The surface covered by the binder lay on a winged helix-turn-helix domain-containing protein from Cyanophyceae. It comprised a hydrophobic patch of leucines and a tryptophan, a loop with backbone groups free for hydrogen bonding, and helices bearing aromatic and aliphatic side chains toward the C-terminus.

Target sequence: MNREEQIKAIRFDTEEWEKLFCKYQQEYIRKRLKAIKYLHEGQTRQEVMAKIDCARKSLIIWIDMYCEGGLKALATPMKSHRKQKLGKEEKGELKKMLLEKKPTDYDIDRQIWTGKSIIEVVNQRWNIQLKDSRIYDILKEIGLSHQKAHRDYENADQQAQQKFITTIKKN

The starting design was a three-helix minibinder of 67 residues: SNPYGYGIRAYYYFSEVIRELSKEAGASKRELRRLLRMLDDAYELEELFERFMEIMRIIREIKRANQ

Backbone model:
């Protein structure tokens, strides 16, 4: 039995759908729920993909989830790695990484930690989707913005900063 | 390796300075985003310093234009 025949064989519980859609606000859960509802309403896969802006492979995965576990399977949160923010333990681990490692230690083709290299590690390690704009806030939360460290850098490195820049310009 | 986190501390410090001085200079939100992107694009420490110095020149120009 193909997936379209499998979907038609399952009774669509409108009351359960509405309950789950009201309960869960996560965009990926709401997309899954909408996709299955549109399929039961008679829309083609192509129409659904265009309407909710999803990849074909994603829609196939959601159909399989629905056929195996119904609407509740679609509303099941992803494992803890789909968090949109870092918890306390994850922030501690990130802080240690940023202070002790380089991006190349994680197969990232950059030599220093900046917003771009940090986001690559965070998204890969914890399976989340942080935007570049959130990096400064995260650094502040993990304590890299401590005023003492800021002053120590400014005072201790002034002469070294100038010497370094002068050396680079001559080369 | 960088045992004292020199690169990440420099990056964060420069980001903080850029945000503070851009605000004082009257930079628009769009101008600030552009400047921060210039810093984020640095591939290595020497480039980070070079980009920061260029960003500081631009902030001074914005400040003069807004006086």
């Amino acid at each position: 039995m193909n997936r379209e025949e499998q979907i038609k064989a399952i009774r669509f519980d409108t009351e359960e759908w509405e309950k789950l859609f009201c309960k869960y606000q996560q965009e990926y859960i709401r997309k899954r729920l909408k996709a299955i509802k549109y399929l039961h309403e008679g829309q083609t896969r192509q129409e659904v993909m265009a309407k909710i802006d999803c990849a074909r492979k994603s829609l196939i995965i959601w159909i399989d989830m629905y056929c195996e576990g119904g609407l509740k399977a679609l509303a099941t949160p992803m494992k803890s790695h789909r968090k949109q923010k870092l918890g306390k333990e994850e922030k501690g681990e990130l802080k240690k990484m940023l202070l002790e490692k380089k991006p190349t230690d994680y197969d990232i083709d950059r030599q220093i930690w900046t917003g771009k290299s940090i986001i690559e590690v965070v998204n890969q390690r914890w399976n989340i989707q942080l935007k570049d704009s959130r990096i400064y806030d995260i650094l502040k939360e993990i304590g890299l913005s401590h005023q003492k460290a800021h002053r120590d850098y400014e005072n201790a490195d002034q002469q070294a900063q100038q010497k370094f820049i002068t050396t680079i310009k001559k080369n | 390796s960088n045992p004292y986190g020199y690169g990440i501390r420099a990056y964060y410090y420069f980001s903080e300075v850029i945000r503070e001085l851009s605000k004082e200079a009257g930079a628009s939100k769009r101008e600030l985003r552009r400047l921060l992107r210039m810093l984020d694009d640095a591939y290595e420490l020497e480039e980070l310093f070079e980009r920061f110095m260029e960003i500081m020149r631009i902030i001074r120009e914005i400040k003069r234009a807004n006086q």

All structures were computed, and every verdict on binding came from a prediction of the interface, with nothing measured. Each variant was made from the baseline, the best design up to that point, and compared with it. Residues belong to the binder unless identified as the target's.

## Variant 1: Three tyrosines

Y4F, Y13G and Y43E together left predicted binding about the same. Loop residue 4 still grazed target L99, while glycine in helix 1 gave up the packing of Y13 against target Y153. In the loop between helices 2 and 3, E43 lost the tyrosine's hydrogen bond to target D109 but, despite a shifted pose, kept its main-chain hydrogen bond with target Q111. That bond needs no ring, which may explain the tolerance. The baseline was retained.

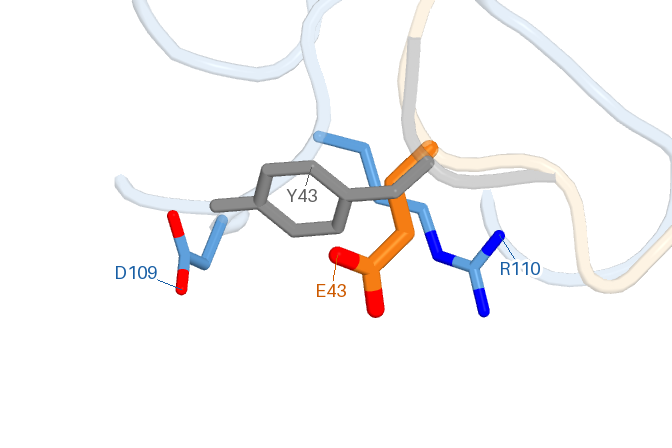
Y43E beside target D109 and R110, with the old binder superposed on the new pose (old side chain gray, new orange, target residues blue). Throughout, dashed lines are the polar contacts of just the one model drawn; the text counts only contacts that most of the models share.

## Variant 2: Positions 14, 40 and 46

The combination of F14Y, D40E and E46F was predicted to be tolerated, without gain, and was not adopted. E40, in helix 2, preserved the backbone hydrogen bond to target T114 and added bonds to the backbone of target G115 and K116. Y14 only brushed target Q161, and position 46 remained without a lasting contact. Elsewhere, N2 gained a hydrogen bond to target L99 and A42 lost one to target R110, so the changes may have offset one another.

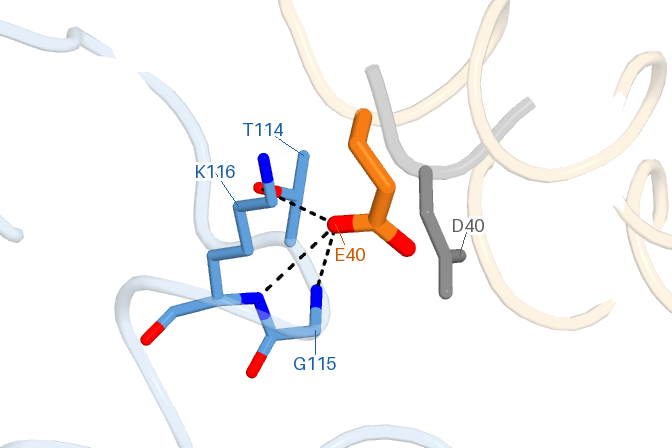
D40E with target T114, G115 and K116.

## Variant 3: Positions 16, 40 and 43

With E16M, D40G and Y43L, predicted binding was much weaker. The variant could not be placed reliably, leaving only the former contacts as evidence. E16 had grazed target Y136, while D40 and Y43 had held the target loop at T114 and at D109 to Q111. Glycine may have loosened helix 2, although the three effects could not be separated.

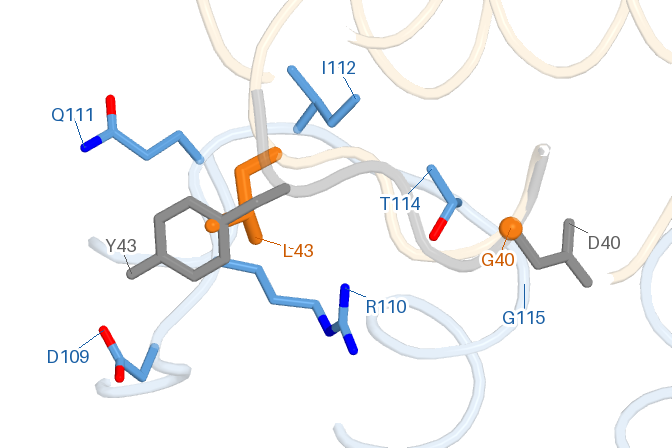
Y43L and D40G superposed on the baseline pose, near target D109 to I112, T114 and G115.

## Variant 4: Positions 1, 13 and 48

S1I, Y13R and L48H made the design far less likely to bind, by the model, and no dependable pose emerged. S1 had made no lasting contact, and the Y13 ring had been dispensable in variant 1. Suspicion therefore fell on the new charge at 13, or on polar histidine in helix 3, where L48 had rested against target I112.

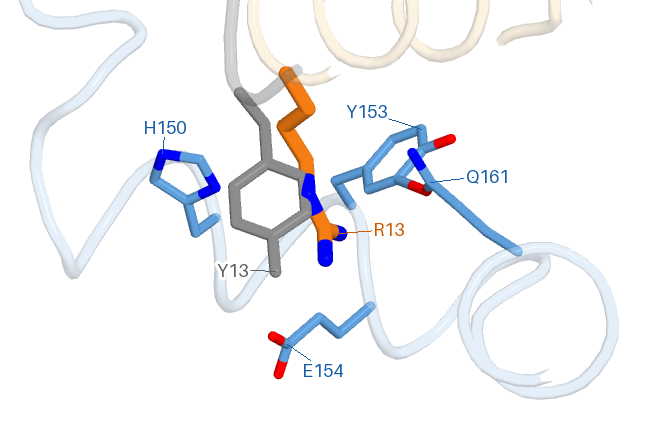
Y13R with target H150, Y153, E154 and Q161.

## Variant 5: Positions 10, 42 and 46

A10K, A42V and E46A were predicted to be severely damaging as a set. Previously, A10 in helix 1 had just reached target Y153, the backbone of A42 had bonded to target R110, and E46 had lacked a steady partner. A long cation at 10 or a branched residue in the loop might have fitted poorly, but the new pose was too uncertain to tell.

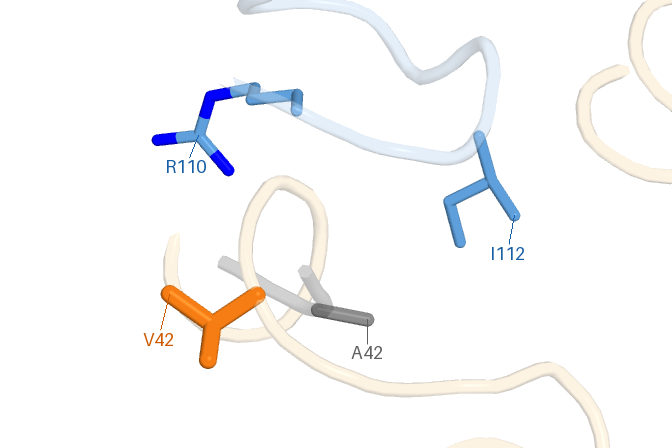
A42V overlaid on the baseline pose, beside target R110 and I112.

## Variant 6: Around the start of helix 3

E44K, L45V and F49Y made no appreciable difference to predicted binding, and the baseline stood. Lysine lay against target Q111 as glutamate had, suggesting that charge mattered little at 44, and V45 kept a marginal contact with target I112. In a shifted pose, the ring at 49 exchanged target Q161 and I165 for target Y153.

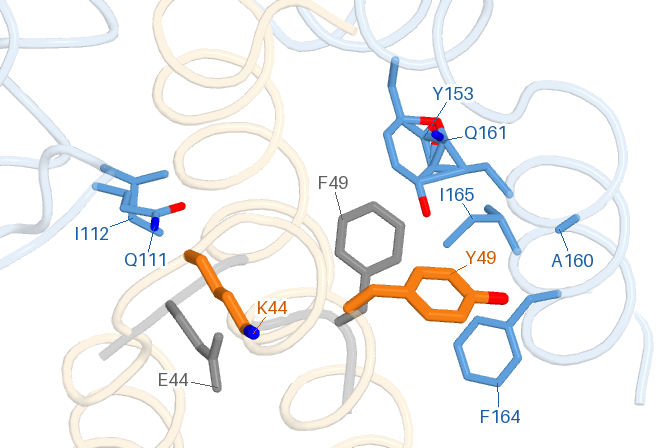
F49Y and E44K among target residues including Q111, Y153, Q161 and I165.

## Variant 7: Positions 6, 40 and 46

Predicted binding weakened with Y6L, D40A and E46F. Leucine still met target Y153, alanine kept the backbone hydrogen bond to target T114, and F46 found no regular partner. The contacts did not explain the decline.

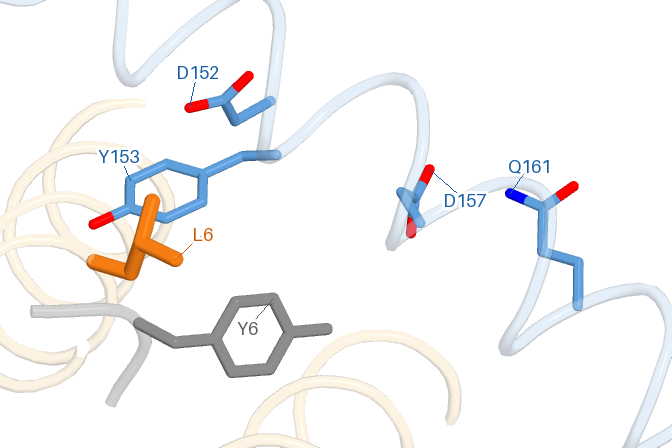
Y6L with target D152, Y153, D157 and Q161.

## Variant 8: Positions 15, 48 and 50

The modelled interface deteriorated sharply with S15P, L48M and E50R, leaving no trustworthy pose. S15 had lightly touched target Y136, L48 had covered target I112, and E50 had made no stable contact. Proline lacks the amide hydrogen that a helix needs, so distortion of helix 1 was a plausible cause, though methionine at 48 could have contributed.

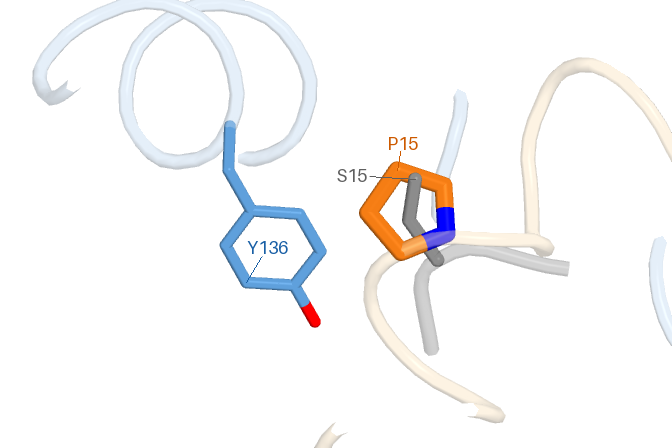
S15P placed on the baseline pose, next to target Y136.

## Variant 9: Positions 11, 16 and 43

A design carrying Y11I, E16L and Y43W was much less likely to bind, by the model, and its placement was unresolved. Y11 had lain against target T114, G115 and L139 while hydrogen bonding to the backbone of that glycine, a double role that isoleucine cannot fill. Losing the acid near target Y136, or enlarging the ring beside target D109 to Q111, may have added to the cost.

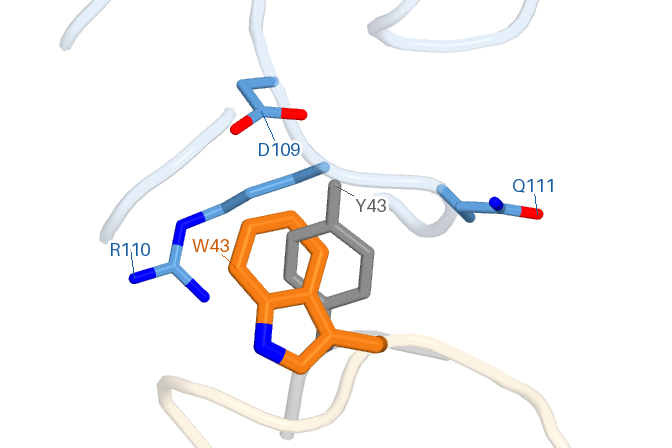
Y43W superposed on the baseline pose, with target D109, R110 and Q111.

## Variant 10: Positions 8, 11 and 43

I8F, Y11L and Y43T gave weaker predicted binding. I8 had sat in the hydrophobic patch of target L98, W113, L139 and L144; phenylalanine lost the tryptophan and reached target L99 instead. L11 retained nonpolar contacts but lost the hydrogen bond to target G115, and T43 lost the one to target D109. The pose moved, and both Y12 and R19 ceased to pack against target Y136. Shape and hydrogen bonding thus seemed to matter here alongside hydrophobicity.

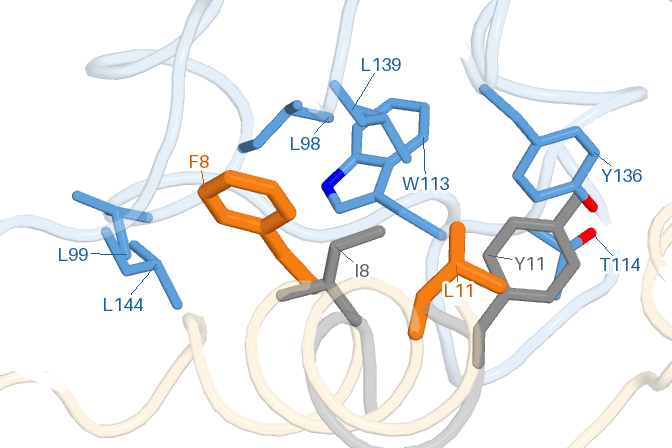
I8F and Y11L among target residues including L98, W113, T114, L139 and L144.

## Variant 11: Positions 10, 13 and 44

A10V, Y13A and E44G were together predicted to be advantageous, and all three entered the new baseline. Valine packed against target I168, whereas alanine had only skimmed target Y153. A13 made no lasting contact, and G44 merely brushed target Q111 and I112. Meanwhile Y6 gained a hydrogen bond to the backbone of target I168 and contact with target N171, and F49 reached target K169. Closer engagement of the target's C-terminal end probably outweighed the lost contacts, though no single mutation could be credited.

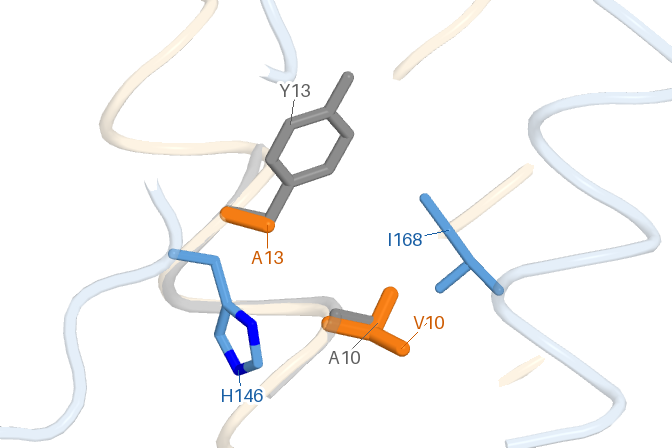
Y13A and A10V with target H146 and I168, the old binder overlaid on the new pose.

## Variant 12: One face of helix 1

Against the new baseline, Y12R, E16I and E20Q greatly weakened predicted binding, and no reliable pose was found. Y12 had spread across target Y136, L139, K140, L144 and S145, a largely nonpolar site with a lysine that would probably disfavor arginine. E16 had made only glancing contacts, but E20 had hydrogen bonded to target H150. The added net positive charge may also have been unwelcome on this lysine-rich target.

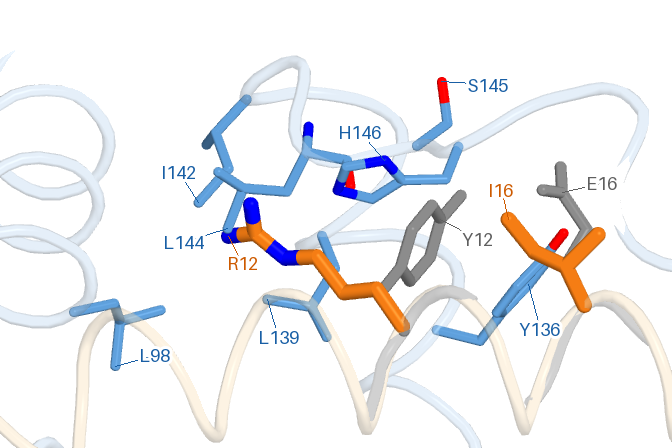
Y12R and E16I laid over the baseline pose, near target residues including Y136, L139, L144 and S145.

## Variant 13: Positions 10, 41 and 45

V10L, D41W and L45Y caused a large deterioration in the modelled interface. Tryptophan lay against target K116 but could not reproduce the aspartate's salt bridge. L10 met target F164 in place of I168, and Y45 occupied target I112 and I168. Y6 lost its hydrogen bonds to the backbone of target I168 and K169, and F49 lost contact with the latter. The extra bulk apparently did not repay the polar interactions forfeited.

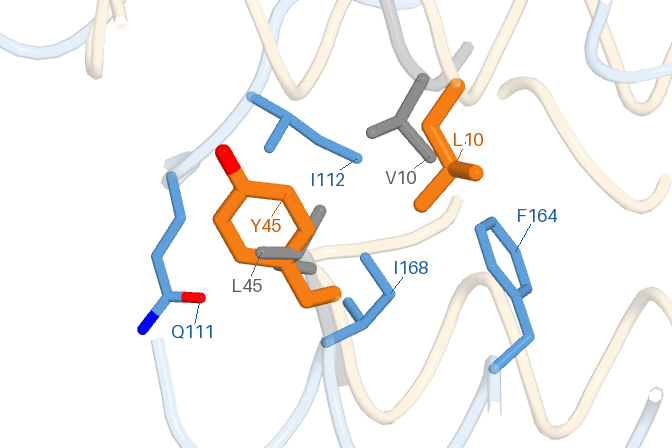
L45Y and V10L with target Q111, I112, F164 and I168.

## Variant 14: Positions 11, 56 and 63

Y11N, M56Q and K63N were predicted to be highly damaging, and the model could not settle on a pose. Asparagine was probably too short to span target T114 and L139 and bond to target G115 as Y11 had. Helix 3 also gave up a methionine that had met target Y153 and a lysine that had paired with target E154, so the blame could not be assigned.

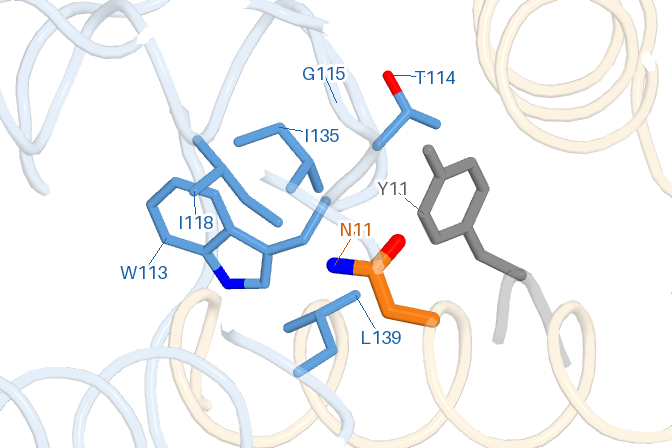
Y11N superposed on the baseline pose, among target residues including T114, G115 and L139.

## Variant 15: Positions 13, 39 and 49

By the model, A13G, L39Y and F49L made binding far less likely, with no credible pose. F49 had lain across target I165, I168 and K169, a surface that leucine might cover less well. Tyrosine could also have crowded position 39, which had just touched target T114. Glycine at 13 had been tolerated in variant 1, albeit in a different background.

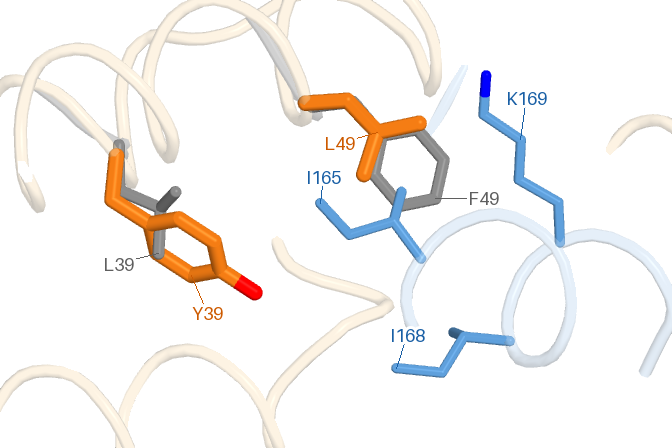
F49L and L39Y overlaid on the baseline pose, with target I165, I168 and K169.

## Variant 16: Positions 12, 45 and 49

Predicted binding fell steeply with Y12T, L45R and F49L, and the pose was again indeterminate. The mutations removed the rings that had covered the target around L139 and I165, and put a charge where L45 had grazed target Q111 and I112. The result agreed with variants 12 and 15 in suggesting a need for those aromatic residues, without isolating either.

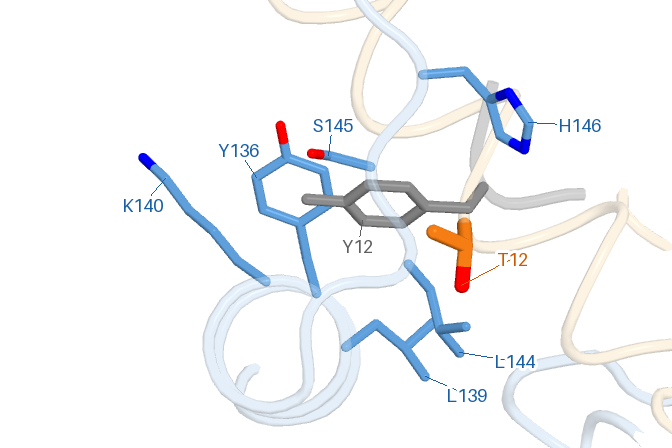
Y12T placed on the baseline pose, near target Y136, L139, K140 and L144 to H146.

## Variant 17: Positions 9, 43 and 44

R9E, Y43E and G44N strengthened predicted binding, and all were kept. E9 packed against target S145, where arginine had only brushed target L99 and N171. E43 gave up target D109 but retained contact with target R110 and the main-chain bond with target Q111, against which N44 now packed. The pose shifted: Y6 lost its hydrogen bonds to target I168 and K169, while N2 and P3 met target N171 and Y4 met target F164. The rearrangement, or a more negative charge facing a basic target, may have produced the gain.

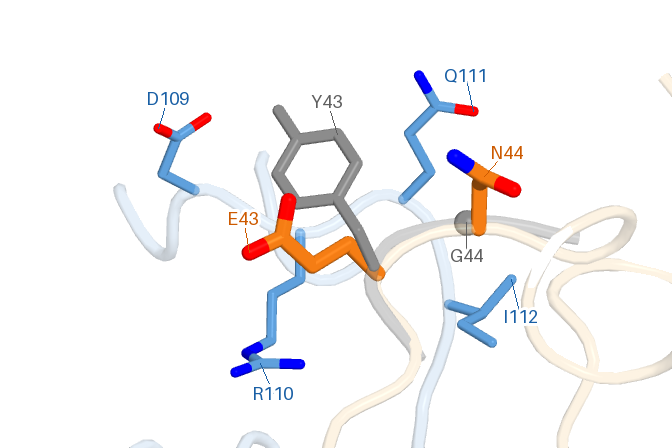
Y43E and G44N with target D109, R110, Q111 and I112.

## The resulting design

Variant 17 was the best overall and, by the model, far more likely to bind than the starting design. It carried R9E, A10V, Y13A, Y43E and E44N, the last by way of glycine.

Final sequence: SNPYGYGIEVYYAFSEVIRELSKEAGASKRELRRLLRMLDDAENLEELFERFMEIMRIIREIKRANQ

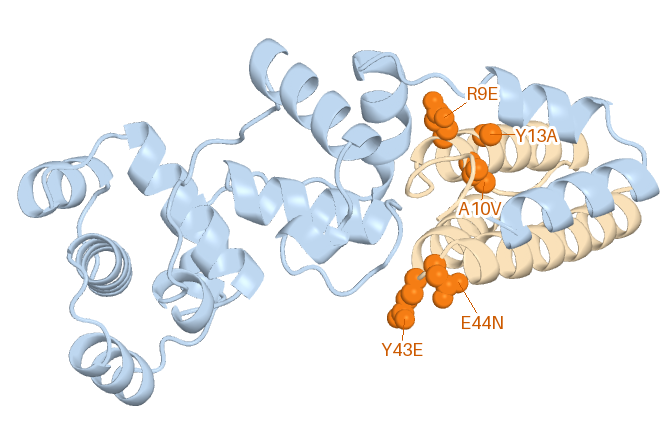
The final complex, with the target pale blue, the binder pale orange and side chains that differ from the start as orange spheres.

Because mutations always came in groups, preferences at single positions remained inferences. On helix 1, the predictions favored isoleucine at 8 in the hydrophobic patch, tyrosine at 11 to pack and bond to target G115, and tyrosine at 12 against target Y136, L139 and L144. Compact side chains suited 10 and 13, and glutamate suited 9 and 16, the latter finally hydrogen bonding to target Y136.

Along the target loop, the predictions favored main-chain hydrogen bonds from residues 40 to 43, with an acid at 40 and an aspartate at 41 to pair with target K116. Position 43 accepted tyrosine or glutamate, and 44 was permissive. Helix 3 fared best with a modest aliphatic residue at 45, leucine at 48 against target I112, and an aromatic ring at 49 against target F164, I165 and I168.

The predictions disfavored combinations that removed the rings at 11, 12 or 49, made 16 hydrophobic, placed positive charge at 10, 12, 13 or 45, put large rings at 41 and 45, or introduced proline into helix 1.